User: The target is a tetratricopeptide repeat-containing protein from Cyanophyceae.

Target sequence: DAEPLYIQALEMTKRLLGDEHPSVATSLNNLAALYDSQGRYSEAEPLYIQALTMRKHFLGDEHPSVATSLNNLAELYRSQGRYSDAEPLYIQSLDMIKRLLGDKHPAVATCLNNLALLYDSQGRYSEAEPLYIQALTM

Starting minibinder: SSEEDLKELRELIRIEVEIARIRVEELFKKGEEEEEPMLILDGLGSIADTFIEVAIGDFEDFGDYFEDEFSDDELYEIYEEALEVLRELQ

This is the structural model for those sequences.
């Protein structure tokens, strides 16, 4: 069982570096991702939201790490079939990465692939395919 | 004490190594089941970036804070352990 290791890492990070250190947000995301992979969505969601809130607080509303947190929360919603909740977060993340790093940056390809997965999950293949192709050709 | 903090930092890095390995194992299982090799490539990059941030970045921040309290050999040992893990991820 991996859960105790993730909790230990979170607690040790807080103790060694402080409750408000950026690594705490990363540790929260890791624990949330574990819960997400186990289908424990109600336990994952508050951890992802906490990490997002911390990153906005430390880094500002427009930052690549904030875009990553938006994507993680969107993935959680997609895992639950909550596609209407996930889509705006994926789009927000994509738009943010484009503004911060430019339309041609490799991180945009990752965002496009994730949005394509959302459409693919819904059987919306005609909308997913061009995004997959764009991500592959970047 | 500073010595106890250094022991805890080493233990934290070892835990982060184990977490990274668990994430890699789960990534390969998911990639095989969904037959999507792009998921594996994107996931490995993400795992490596996360490990760099939490293990190597934390080590550098911690080392700067306590540089005068630890010998160069002790700091070097911890740094080498983190680099070994990074090499295994890549």
């Amino acid at each position: 069982d991996a859960e105790p290791l993730y909790i230990q890492a979170l607690e040790m990070t807080k103790r060694l570096l402080g409750d408000e250190h950026p690594s705490v947000a990363t540790s929260l995301n890791n624990l949330a991702a574990l819960y997400d992979s186990q289908g424990r969505y109600s336990e994952a969601e508050p951890l992802y939201i906490q990490a997002l809130t911390m990153r906005k607080h430390f880094l500002g509303d427009e930052h690549p790490s904030v875009a990553t947190s938006l994507n993680n929360l969107a993935e959680l919603y997609r895992s639950q079939g909550r596609y209407s909740d996930a889509e705006p977060l994926y789009i927000q993340s994509l738009d943010m990465i484009k503004r911060l790093l430019g339309d041609k940056h490799p991180a945009v390809a990752t965002c496009l692939n994730n949005l394509a997965l959302l459409y693919d999950s819904q059987g919306r293949y005609s909308e997913a395919e061009p995004l997959y192709i764009q991500a592959l050709t970047m | 004490s500073s010595e106890e903090d250094l022991k805890e930092l080493r233990e934290l890095i070892r835990i982060e190594v184990e977490i990274a390995r668990i994430r890699v194992e789960e990534l390969f299982k998911k990639g095989e089941e969904e037959e999507e090799p792009m998921l594996i490539l994107d996931g490995l990059g993400s795992i490596a970036d996360t490990f760099i941030e939490v293990a190597i970045g934390d080590f550098e921040d911690f080392g700067d804070y306590f540089e005068d309290e630890f010998s160069d050999d002790e700091l070097y040992e911890i740094y080498e352990e983190a680099l070994e893990v990074l090499r295994e991820l890549q």

All the structures and binding effects here come from computation rather than measurement.

The first step is R23Q, M38G and F66Y. Binder R23 grazes target Y6 and N30, M38 grazes target N113, and F66 has no lasting contact. Would dropping this variant mean missing a better binder?

Model: No, it is predicted to bind about the same, so the starting design remains the incumbent. Binder Q23 hydrogen-bonds to target N30, with no evident net benefit, while G38 and Y66 make no lasting contact.

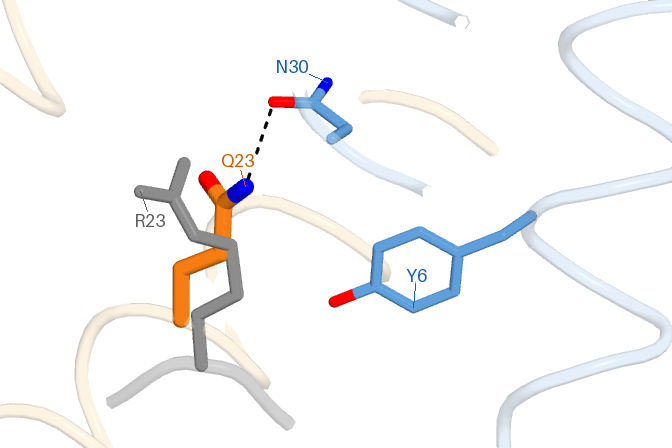
R23Q beside target Y6 and N30, with the old side chain gray, the new one orange and target residues blue. Only one of the repeated predictions is pictured each time, with dashes for its possible hydrogen bonds; the discussion ignores those that don't recur across predictions.

User: Next come E8R, E11A, D42W and V54A. Binder E8 forms a salt bridge with target R15 and leans on L16. Binder E11, D42 and V54 meet target M12, N113 (faintly) and T26, respectively. Does this variant bind less well than the incumbent?

Model: Yes, far less well by prediction, with no reliable bound arrangement. An arginine facing target R15 may be repelled, and both alanines remove contact surface, but no single mutation can be blamed.

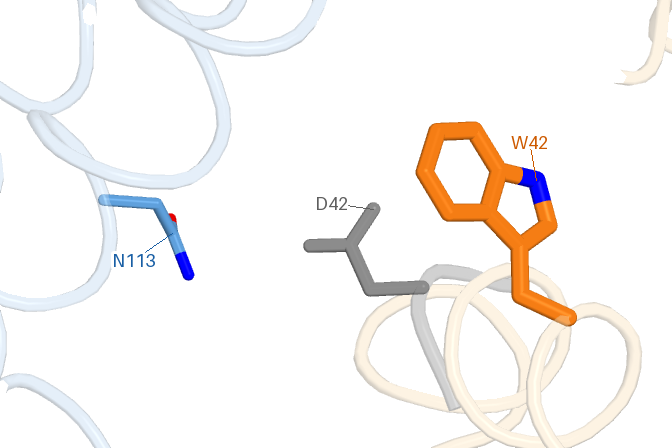
D42W near target N113, with the variant laid onto the earlier design's pose.

User: Take E8I, I19Y and I22Y. Besides E8's contacts, these involve binder I19 on target L5 and Y6, and binder I22 on target A2. How does the variant compare?

Model: It is expected to bind much more weakly, and no dependable placement emerges. The tyrosines may be too bulky where binder helix 1 lies against the target, though the mutation at position 8 clouds that inference.

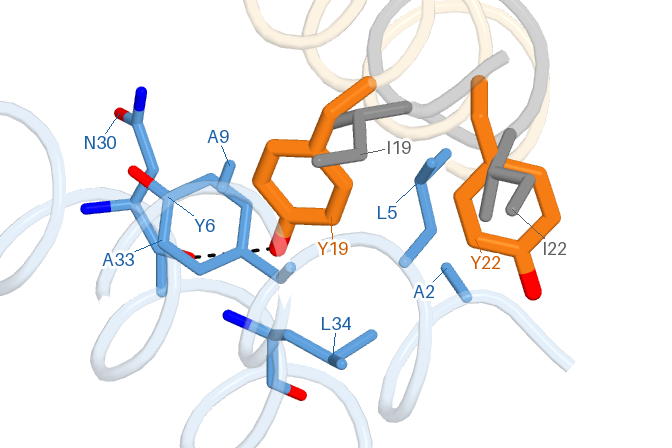
I19Y and I22Y among target A2, L5, Y6, A9, N30, A33 and L34.

User: Assume M38G, V54E and D58Q are introduced. Binder M38 skims target N113, V54 rests on target T26, and D58 touches target L17 and hydrogen-bonds to S23. Is binding predicted to drop?

Model: No, it is predicted to rise, and this becomes the incumbent. The binder shifts: Q58 takes over target T26, E54 only brushes target T68, and G38 has no lasting partner. Binder I19, L39 and S46 gain target N30, Y132 and T110, respectively, while I22 leaves target A2. Glutamine's longer, neutral side chain may suit the new seating, but its share of the gain is unknown.

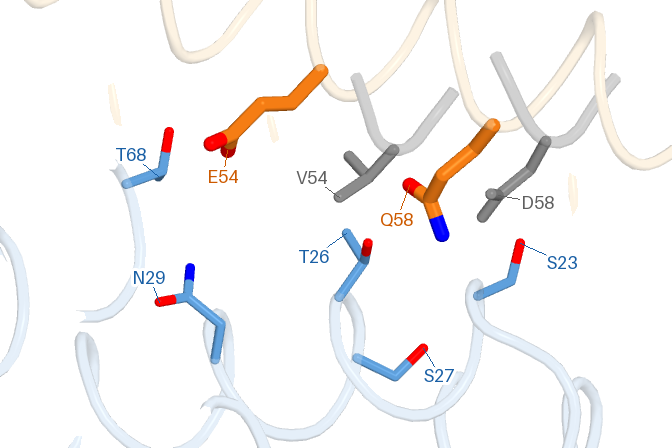
D58Q and V54E near target S23, T26, S27, N29 and T68, with the old binder laid onto the new pose.

User: Help me understand how G43H, G63L, F66Y and Y76D affect recognition. Binder G43 hardly reaches target N113, F66 now lies on target L16 and L17, and G63 and Y76 have no stable contacts.

Model: Predicted recognition improves, and all four are carried forward. Binder H43 settles against target T110 and N113 and hydrogen-bonds to N114. Binder Y66 stays on target L16 and hydrogen-bonds to its backbone, while L63 and D76 remain off the interface. The contacts of binder L39 with target Y132 and S46 with target T110 disappear. Both new rings combine packing with polar bonding, which plausibly helps, though neither is isolated.

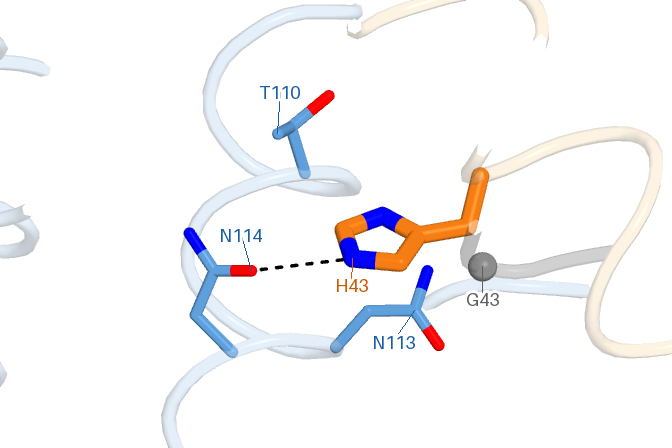
G43H beside target T110, N113 and N114.

User: Consider E8D, E16D and I19T. Binder E8 holds target R15 and L16, E16 lightly touches target A9, T13, S27 and N30, and I19 covers target L5 and Y6. Would I miss a better binder by skipping them?

Model: No, drop them; predicted binding falls sharply, with no credible docking. All three side chains shrink, and threonine also puts a hydroxyl on a hydrophobic patch, which may loosen helix 1.

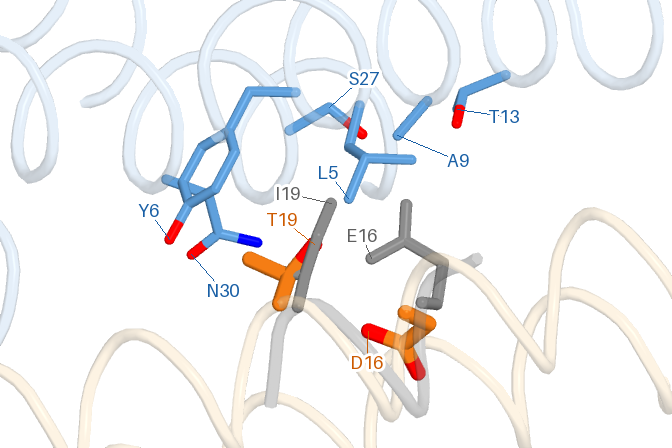
I19T and E16D among target L5, Y6, A9, T13, S27 and N30.

User: Now R10K, H43T, Q58S and Y66F. Binder R10 has no regular partner, H43 engages target T110, N113 and N114, Q58 sits on target T26, and Y66 bonds to target L16's backbone. Is binding weaker than the incumbent's?

Model: Yes, much weaker in the model. Binder T43 and S58 merely skim target T110 and S23, respectively, and K10 stays clear. Binder F66 still touches target L16 but lacks the bonding hydroxyl, and binder L12 loses that leucine. Shorter reach and lost hydrogen bonds probably add up.

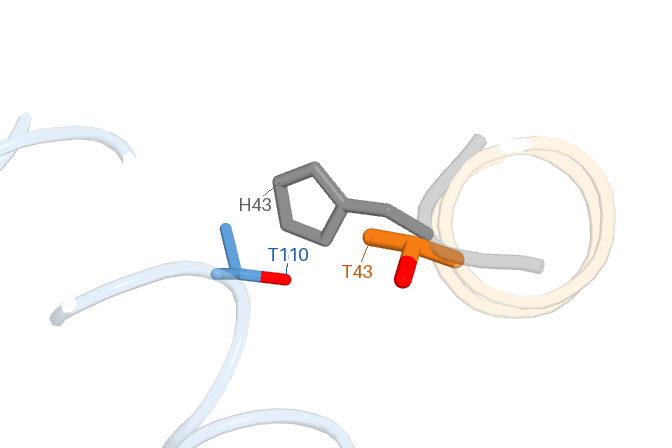
H43T near target T110, with the old binder laid onto the new pose.

User: Describe binding with D5P, L9N and E16Y. Binder D5 and L9 just brush target L16, and E16 grazes target A9, T13, S27 and N30.

Model: It is predicted to be weaker than the incumbent's. Binder P5 loses contact and N9 still brushes target L16. Binder Y16 hydrogen-bonds to target T13, and Q58 to target S23 and S27, although L12 leaves target A9 and L39 leaves target L136. The contacts give no clear explanation; proline and asparagine, both poor helix formers, may unsettle helix 1.

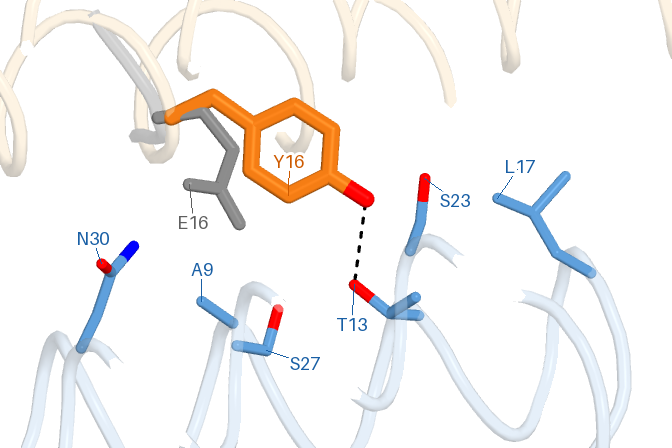
E16Y among target A9, T13, L17, S23, S27 and N30.

User: Suppose I19T, L39Y and H43L go in. Binder I19 lies on target L5 and Y6, L39 on target L136, and H43 on target T110, N113 and N114. Should binding fall?

Model: Yes, it is predicted to fall steeply. Binder T19 hydrogen-bonds to target Y6 and touches N30, but leaves L5. Binder Y39 meets target E129 and Y132, and L43 meets target N113, A116, L117 and Y132. The binder shifts, pulling its E8 and L12 off target L16. The new contacts apparently cannot repay that weakened hold by helix 1.

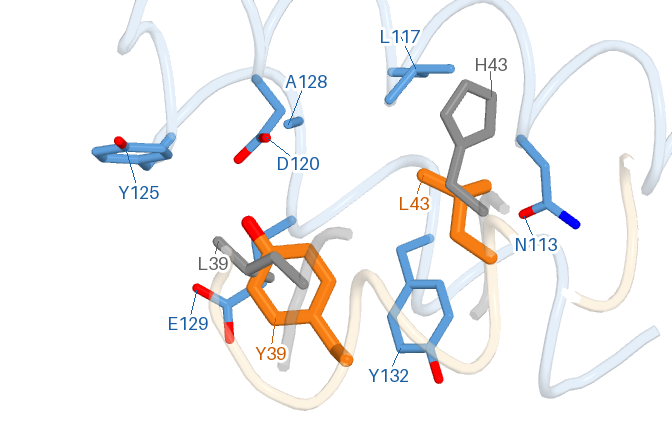
H43L and L39Y near target N113, L117, D120, Y125, A128, E129 and Y132, with the old binder laid onto the new pose.

User: What does F62D alone do to recognition? Binder F62 rests against target L17 and S23.

Model: Recognition is predicted to improve, making this the incumbent. Binder D62 keeps target L17 and hydrogen-bonds to S23, as binder E16 now does too, while Q58 bonds to that serine's backbone. Binder L12 moves from target A9 to T13. The serine's hydroxyl likely prefers a carboxylate to a phenyl ring, which cannot bond with it so well.

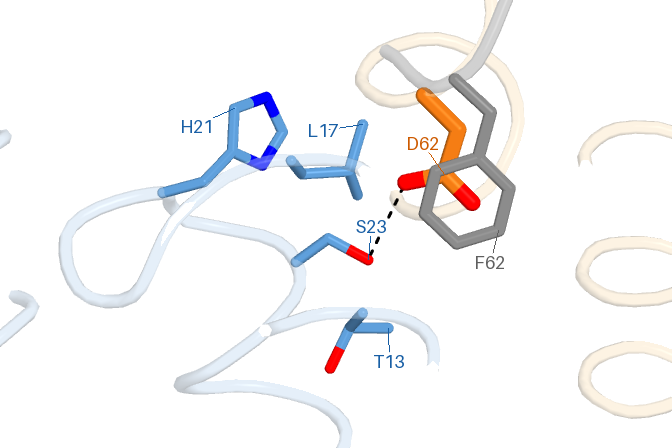
F62D beside target T13, L17, H21 and S23.

User: I'm tempted to drop I15E, I19A and H43Q. Binder I15 covers target L5, Q8 and A9, I19 covers target L5, Y6 and N30, and H43 now leans only on target N113. Would I miss a better binder?

Model: No, computed binding declines greatly, and no trustworthy complex forms. Burying a charge beside target L5 and A9 while shrinking the neighbouring isoleucine probably spoils the hydrophobic patch, though H43Q may contribute.

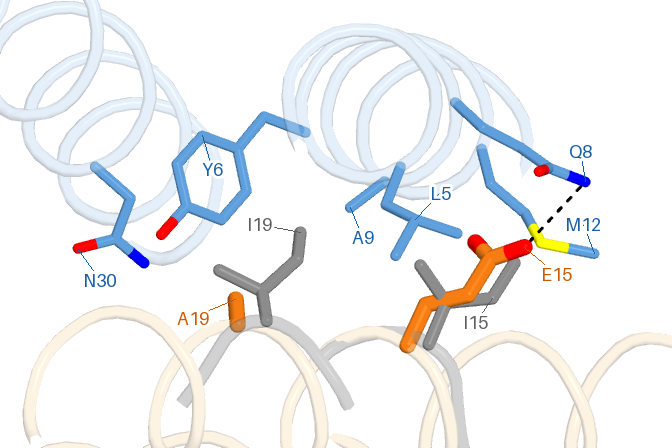
I15E and I19A among target L5, Y6, Q8, A9, M12 and N30.

User: Binder I22 touches target A2. Does I22T bind less well?

Model: No, about as well by prediction, and the incumbent stays. Binder T22 only grazes target A2 and Y6, so this contact at the patch's edge seems to matter little.

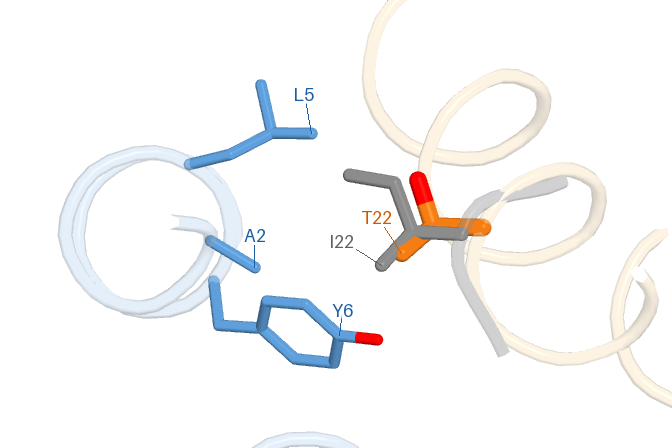
I22T beside target A2, L5 and Y6.

User: Binder E8 pairs with target R15 and lies against L16. How does E8H compare with the incumbent?

Model: It is expected to bind much the same, and is not adopted. Binder H8 hydrogen-bonds to target R15 and retains L16, suggesting that a negative charge is optional here.

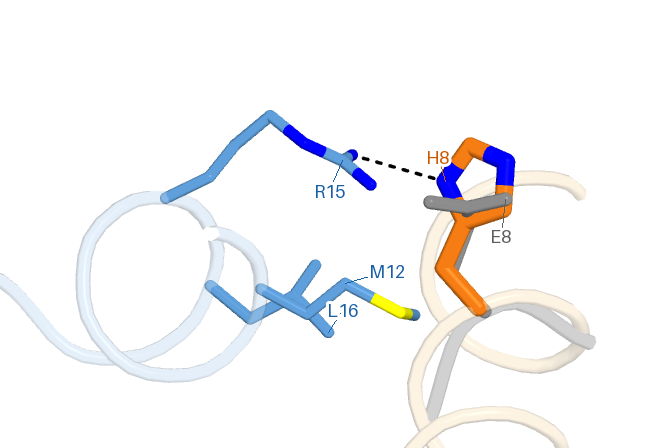
E8H beside target M12, R15 and L16.

User: Assume E18S, where binder E18 leans on target L5. Is binding predicted to drop?

Model: No, it is predicted to stay about level, leaving the incumbent in place. Binder S18 scarcely reaches target L5, but I15 and I19 probably cover that leucine well enough.

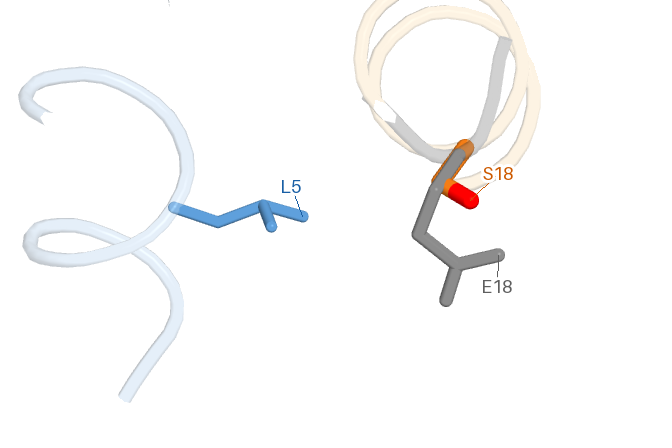
E18S beside target L5.

User: How do E18G, I22F, R23Y and H43Y affect recognition? Binder E18, I22 and H43 touch target L5, A2 and N113, respectively, and R23 hydrogen-bonds to target N30.

Model: Predicted recognition suffers badly. Binder Y43 hydrogen-bonds to target N113 and N114, F22 spans target A2 and Y6, and E54 gains a salt bridge with target R55. However, G18 and I19 lose target L5, Y23 gives up target N30, L12 loses target T13, and E16 loses target S23. A helix-weakening glycine and bulky rings may together unseat helix 1.

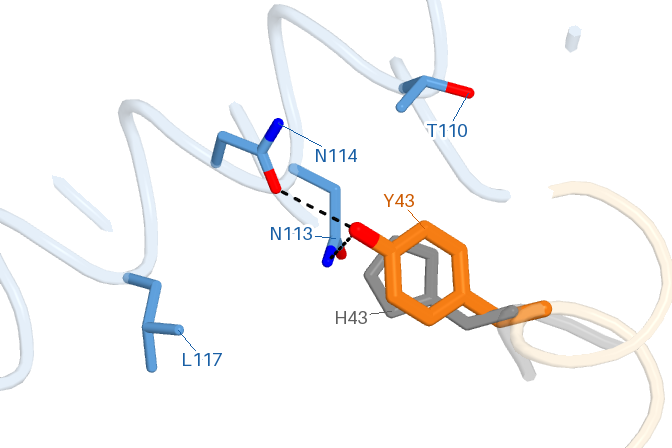
H43Y near target T110, N113, N114 and L117.

User: Next are E8A, I15M and G38A. Binder E8 contacts target R15 and L16, I15 contacts target L5, Q8 and A9, and G38 has no lasting partner. Would discarding them cost me a better binder?

Model: No, modelled binding is about the same, so the incumbent stands. Binder A8 keeps target L16 without the salt bridge, M15 keeps the isoleucine's contacts and adds target M12, and A38 stays clear. Binder E16's bond to target S23 goes. The salt bridge looks dispensable, unless methionine is compensating.

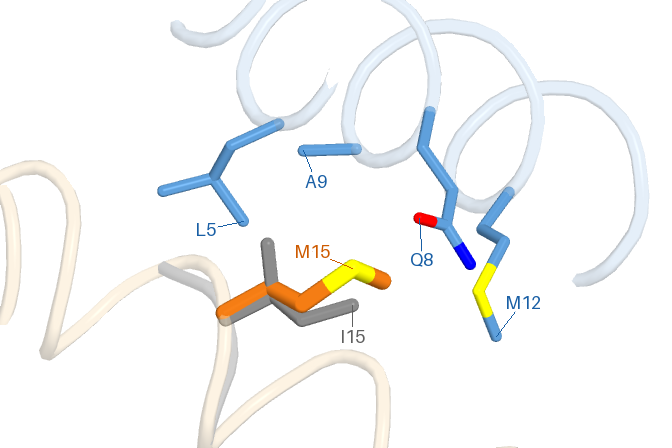
I15M among target L5, Q8, A9 and M12.

User: Consider L9M, L12I, I19L and Y65M. Binder L9 skims target L16, L12 fits against target M12, T13 and L16, I19 against target L5, Y6 and N30, and Y65 against target L17 and H21. Does this variant bind less well?

Model: Yes, it is predicted to bind far less well, without a convincing placement. All the replacements are hydrophobic, so shape may matter as well: moving a branch point at binder position 12 or 19 could spoil a close fit. The culprit is unresolved.

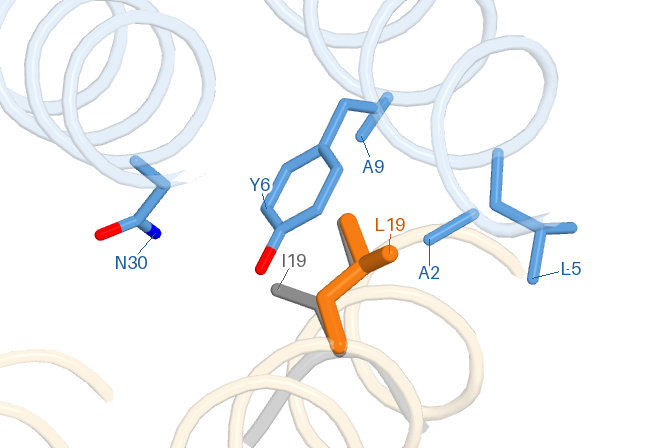
I19L among target A2, L5, Y6, A9 and N30.

User: Describe binding with L12H, I22V, P37M and Y65M. Binder L12 meets target M12, T13 and L16, I22 meets target A2, Y65 meets target L17 and H21, and P37 has no lasting contact.

Model: It is expected to be far weaker. Binder H12 and M65 keep their predecessors' partners, V22 moves to target Y6, M37 stays clear, and E16 loses target S23. The contacts explain little, though a polar histidine between target M12 and L16 may be costly.

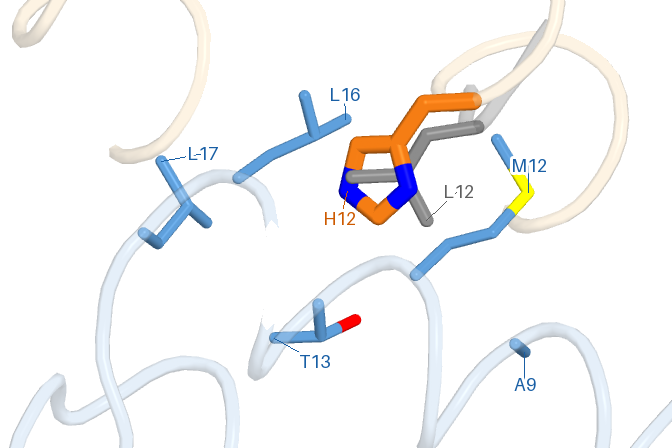
L12H among target A9, M12, T13, L16 and L17.

User: Which design is best overall, and what does this target want?

Model: The best carries M38G, G43H, V54E, D58Q, F62D, G63L, F66Y and Y76D. It is predicted to bind far better than the starting design, with a confidently modelled interface.

Final sequence: SSEEDLKELRELIRIEVEIARIRVEELFKKGEEEEEPGLILDHLGSIADTFIEEAIGQFEDDLDYYEDEFSDDELDEIYEEALEVLRELQ

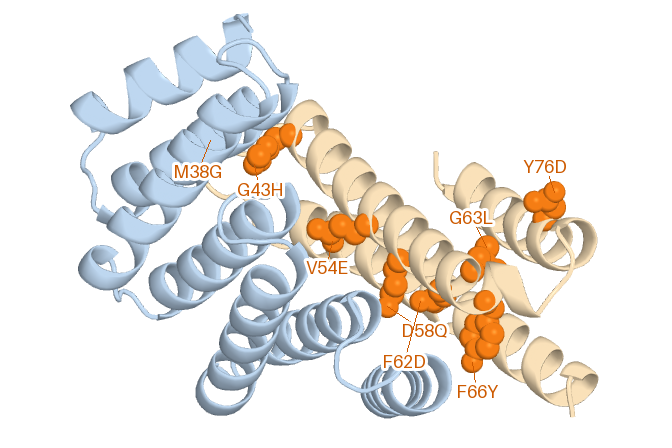
The final complex, with the target pale blue, the binder pale orange and side chains that differ from the start as orange spheres.

The predictions favor a well-fitted hydrophobic stripe on binder helix 1: leucine at 12 against target M12, T13 and L16, isoleucine or methionine at 15 against target L5, Q8 and A9, and isoleucine at 19 against target L5, Y6 and N30. Every variant altering binder position 12 or 19 fares far worse, though always with other mutations present.

On helix 2, they favor side chains that both pack and hydrogen-bond. Aspartate at 62, facing target S23, is the only gain traced to a single mutation. The other preferences are inferred from groups: glutamine at 58 by target S23, T26 and S27, histidine at 43 on target N113, tyrosine at 65 on target L17 and H21, and tyrosine at 66 reaching target L16's backbone.

Binder positions 8, 18 and 22 tolerate histidine, serine and threonine, respectively. The predictions argue against polar residues or changed shapes within the hydrophobic stripe, helix-weakening residues in helix 1, and trading that helix's hold for new contacts elsewhere.